Reshaping a minibinder for a GNAT family acetyltransferase

The starting design was a 65-residue minibinder that set a strand and a helix against its target, a GNAT family acetyltransferase from Hyphomicrobiales.

Target: MQATIQLVRDPGSHERSAIAASLIEFNASRIGRPTEDKLLVLTVTEPETGNIIGGLWGSTIHDHLHVDLLVVPEALRHGGIGRRLMTLAEQEAIDRGCRGAWLTTHSFQARGFYERLGYEAFGIMDDFPPGHSFIFLRKRFETAGDLAS

Starting binder: KIYITIVLGGYRFSFEIDDDDDDDDDDEKLEVAILFLKYAREAIKNGDEPGLRRTVSQYNRLMRQ

The binder's first strand paired with a target strand through backbone hydrogen bonds, while its first helix lay along the target helix bearing R84, L88 and E92. All structures and binding outcomes here were computed, and none was measured. Each variant was compared with the working design, the best one up to that point.

The first replacement, T5→L, gave far lower predicted affinity. The binder's T5 had hydrogen-bonded to target T43, backbone to backbone, and with leucine the complex could not be modelled reliably. Leucine has the same backbone groups, so its bulk or missing hydroxyl may have been responsible.

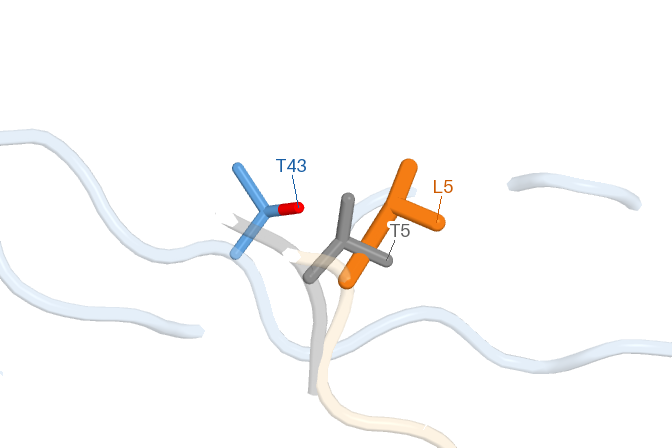
T5→L near target T43, with the old side chain gray, the new one orange and target residues blue. Only one of the repeated predictions is pictured each time, with dashes for its possible hydrogen bonds; a bond that most other predictions lack is treated as absent in the text.

Predicted affinity was also far lower with I4→E/L37→I/R41→K, which had no dependable binding arrangement. Binder I4 had rested against target L85, L37 had grazed target L88, and R41 had formed salt bridges with target E92 and D95. A carboxylate beside a leucine is a plausible culprit, though the replacements were not separated.

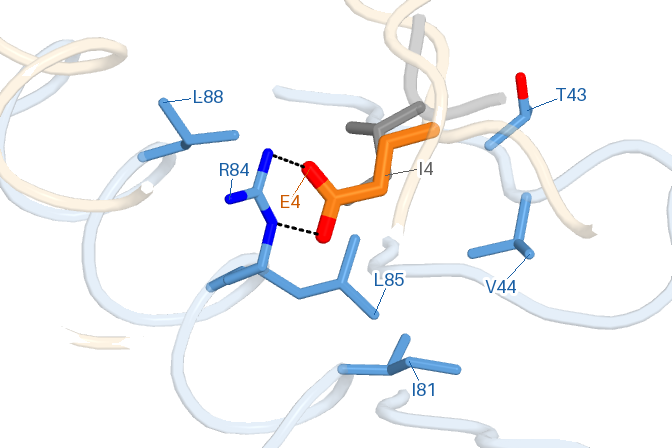
I4→E with target T43, V44, I81, R84, L85 and L88.

E16→T/D26→A raised predicted affinity and became the working design. Binder position 16 had no steady target contact before or after. Alanine at 26 still touched target R84 but gave up the aspartate's salt bridge, and the binder's I2 and D19 left target L76 while I17 left target I81. These losses do not explain the gain.

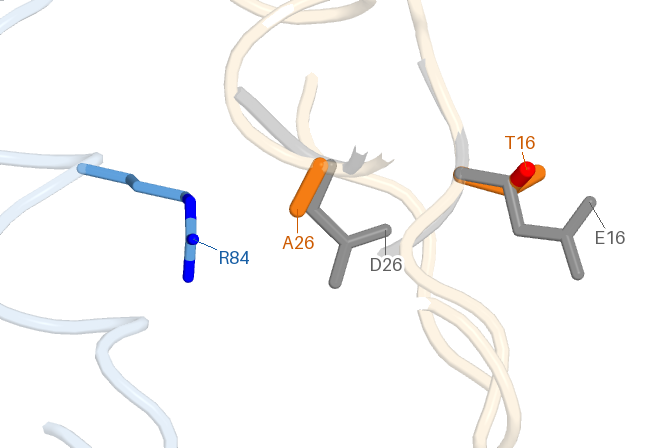
E16→T/D26→A, with target R84.

With K1→L/T5→M/R41→Y, predicted affinity was far lower, and the binder's placement became uncertain. Binder K1 had leaned on target P47, and tyrosine could not reproduce R41's salt bridges. Methionine also put another larger, nonpolar side chain at position 5, so several causes were possible.

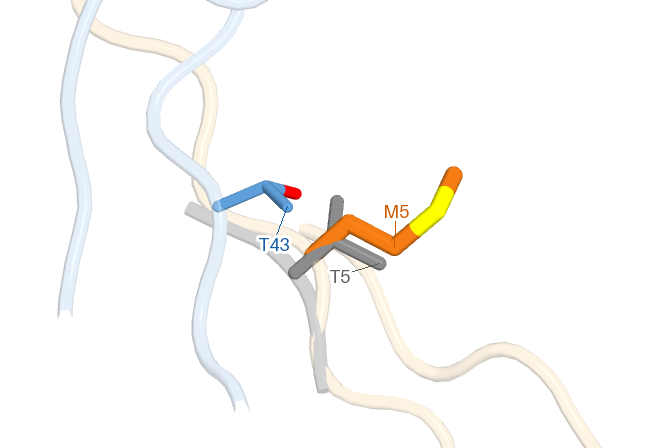
T5→M near target T43, overlaid on the earlier design's pose.

I4→R, on its own, left predicted affinity far lower. No trustworthy complex emerged. The binder's isoleucine had met target L85, and a long, charged side chain was probably a poor fit for that hydrophobic spot.

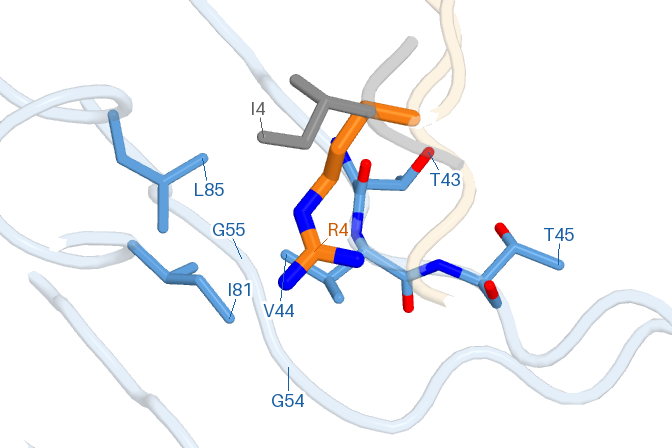
I4→R with target V44, I81, L85 and their neighbors, overlaid on the earlier pose.

For Y3→R, predicted affinity was higher, and the replacement was carried forward. Arginine kept the tyrosine's backbone hydrogen bond to target T45 and its contact with P47. Elsewhere, binder R41 lost its salt bridge to target D95 and came close to the like-charged R96. The target's nearby E46 and E48 might favor a positive charge at position 3, but no new salt bridge appeared to support that idea.

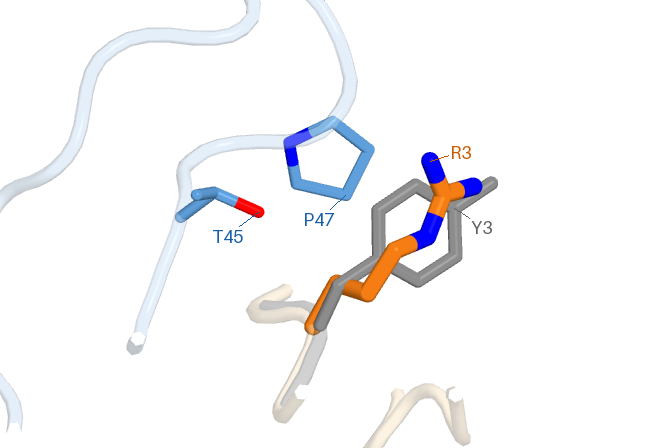
Y3→R with target T45 and P47.

I6→T brought far lower predicted affinity. Binder I6 had nestled against target L42 and E92, whereas the variant could not be placed with confidence. Threonine keeps the branched shape but is smaller and polar, which suggests that the hydrophobic bulk mattered.

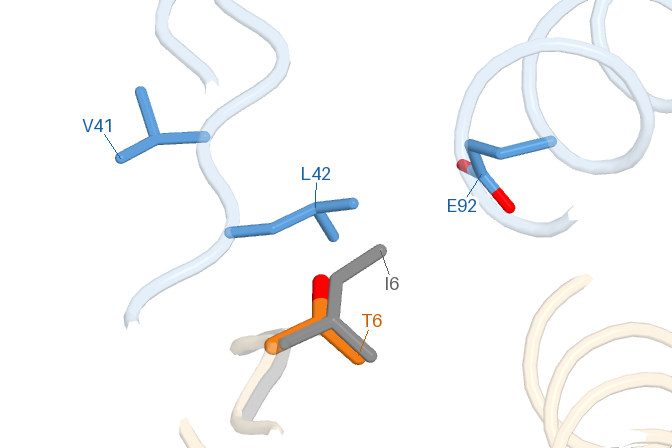
I6→T with target V41, L42 and E92, overlaid on the earlier pose.

Predicted affinity fell far below the working design's with D27→L/L30→M, and the binding mode was unresolved. Binder D27 had formed salt bridges with target R83 and R84, while L30 had fitted against target R84, T87 and L88. Removing the charge seems the harsher change, but methionine may have contributed.

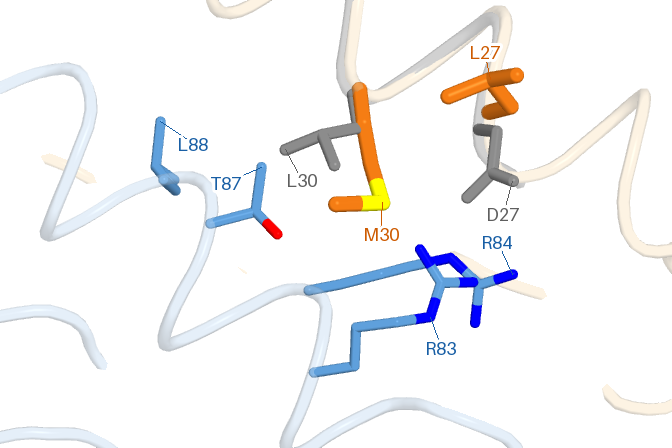
D27→L/L30→M with target R83, R84, T87 and L88, overlaid on the earlier pose.

I2→W/T5→Y/R41→Y likewise had far lower predicted affinity, with no reliable complex. Large rings replaced the binder isoleucine touching target V44 and I81, the threonine opposite target T43 and the arginine paired with target E92. Crowding was possible at any of these sites.

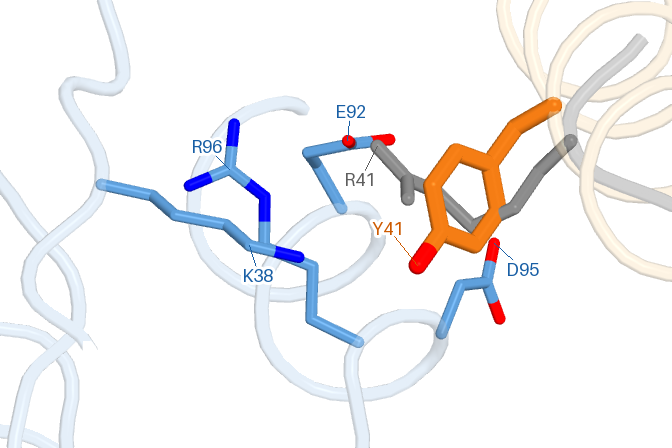
R41→Y with target K38, E92, D95 and R96, overlaid on the earlier pose.

The pair I4→L/L30→Q came out far lower in predicted affinity. Leucine at binder position 4 only brushed target L85 and its neighbors. Glutamine at 30 hydrogen-bonded to target R84 and T87 and still touched L88, which binder I34 now reached too, but binder D23 lost its salt bridge to R84. The new hydrogen bonds apparently did not offset the looser fit and lost charge pair.

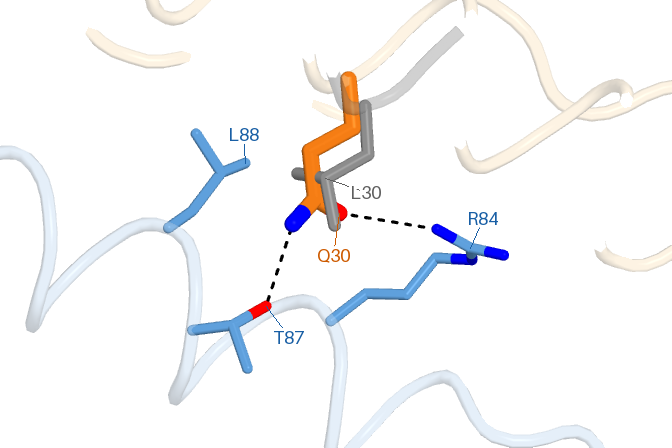
L30→Q with target R84, T87 and L88.

With I4→F/L8→A, predicted affinity was far lower and the model gave no clear placement. Binder L8 had made only glancing contact with target E92. Suspicion therefore falls more on the rigid ring replacing I4 beside target L85, although it was not tested alone.

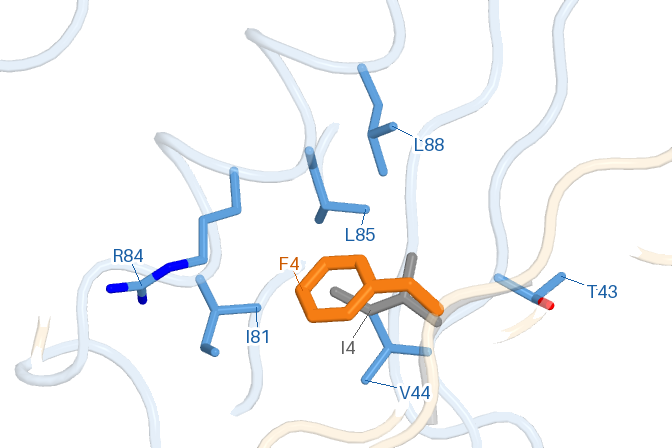
I4→F with target T43, V44, I81, R84, L85 and L88.

R3→T/A26→D sent predicted affinity far lower, leaving the complex uncertain. It shortened the binder side chain beside target T45 and P47 and restored the aspartate by target R84. Both moves undid changes from earlier improvements, and their shares of the loss are unknown.

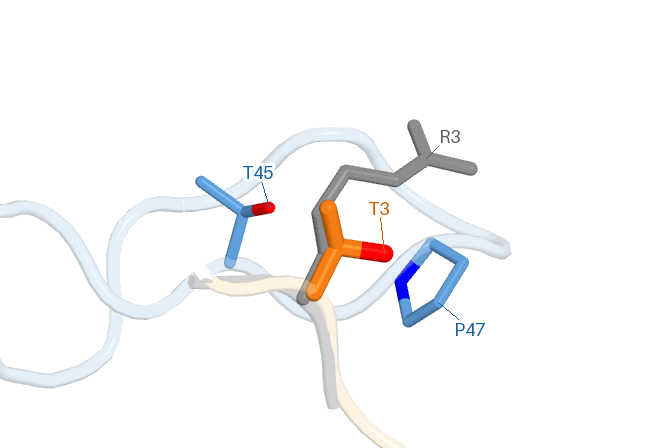
R3→T with target T45 and P47.

Predicted affinity was far lower for A26→S/K38→E too, without a dependable bound model. Serine added a hydroxyl where binder A26 had touched target R84. Binder K38 had just skimmed target Q91 and D95, and a glutamate there may have been repelled by D95.

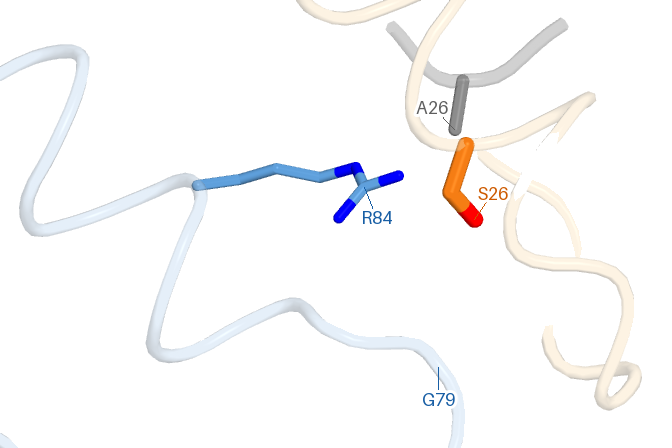
A26→S with target G79 and R84.

K1→S/T5→S/R41→H produced higher predicted affinity and became the working design. Binder S1 only grazed target P47 and its neighbors, and S5 kept the backbone bond to target T43. H41 traded arginine's salt bridge with target E92 for a hydrogen bond, and touched both E92 and D95. A mostly neutral histidine may have eased repulsion from target R96, but no replacement can be credited individually.

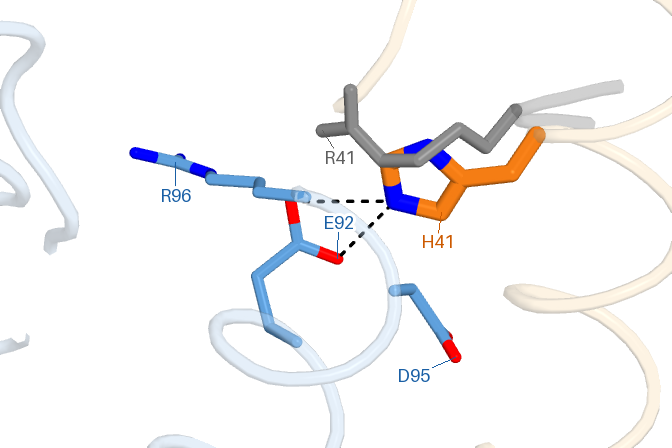
R41→H with target E92, D95 and R96.

Under R3→F/L30→Q, predicted affinity was far lower. Phenylalanine kept the backbone bond to target T45 and touched P47. Glutamine bonded to the backbone of target R84 and stayed against that residue, but lacked leucine's contacts with T87 and L88. Binder I4 also lost target L85, and A26 lost R84, suggesting a general loosening.

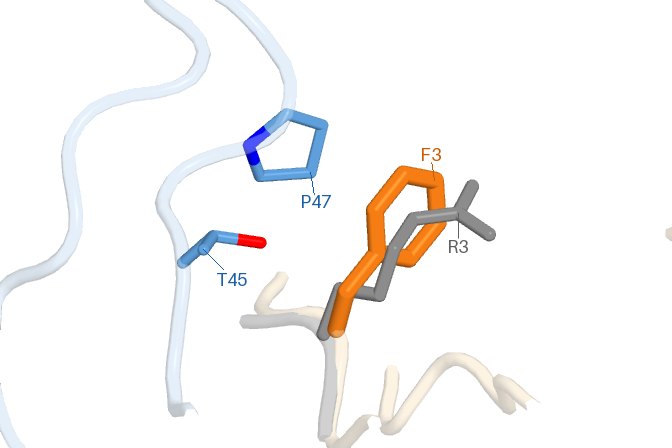
R3→F with target T45 and P47.

S1→D left predicted affinity about the same, so serine stayed. Aspartate made firmer contact with target P47 to no evident benefit, suggesting that the binder's tip contributed little.

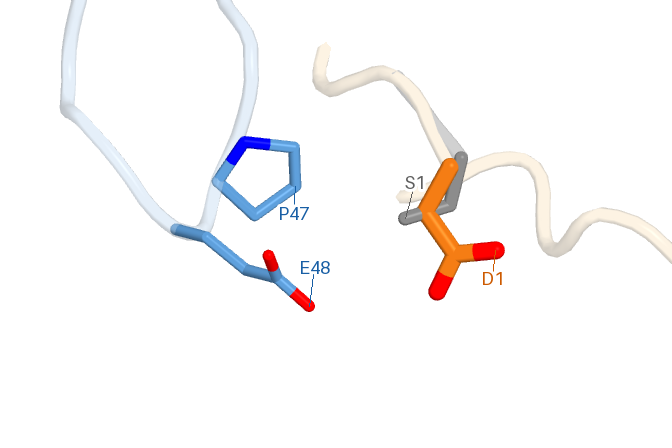
S1→D with target P47 and E48.

Predicted affinity was far lower after D23→Y, and no convincing complex formed in the model. Binder D23 had held target R84 through a backbone hydrogen bond and a salt bridge. Tyrosine removed the charge and added bulk, either of which could have disrupted that attachment.

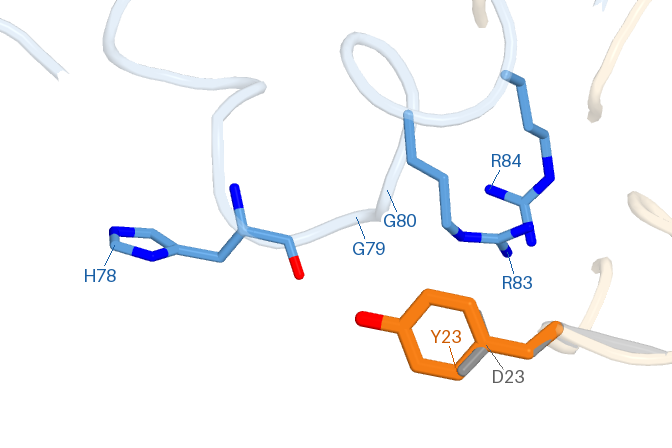
D23→Y with target H78, G79, G80, R83 and R84, overlaid on the earlier pose.

The best design overall carried K1→S/Y3→R/T5→S/E16→T/D26→A/R41→H. Its interface was modelled with confidence, and its predicted affinity was far higher than the starting design's.

Final binder: SIRISIVLGGYRFSFTIDDDDDDDDADEKLEVAILFLKYAHEAIKNGDEPGLRRTVSQYNRLMRQ

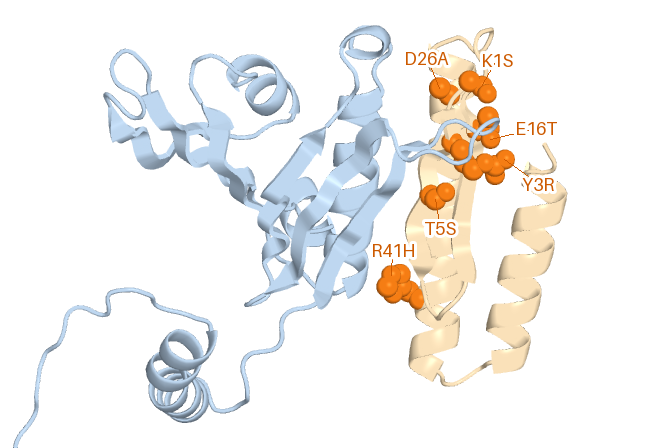
The final complex, with the target pale blue, the binder pale orange and side chains that differ from the start as orange spheres.

For this target, the predictions favored a binder strand paired with target T43 and T45, with isoleucines at 2, 4 and 6 covering target V44, I81, L85 and L42. Arginine was preferred over tyrosine at binder position 3, and small serine or threonine suited position 5. Charge at 4, a smaller polar residue at 6 and bulk at 5 were best avoided.

Along the binder helix, the predictions favored aspartates at 23 and 27 facing the target's R83 and R84 patch, alanine at 26, leucine at 30 against target T87 and L88, and isoleucine at 34 against target Q91. Farther along, the best design paired K38 with target D95 and H41 with target E92. Variants that removed either aspartate, put glutamine at 30 or reversed the charge at 38 all had far lower predicted affinity, though of those replacements only the one at 23 was tested alone.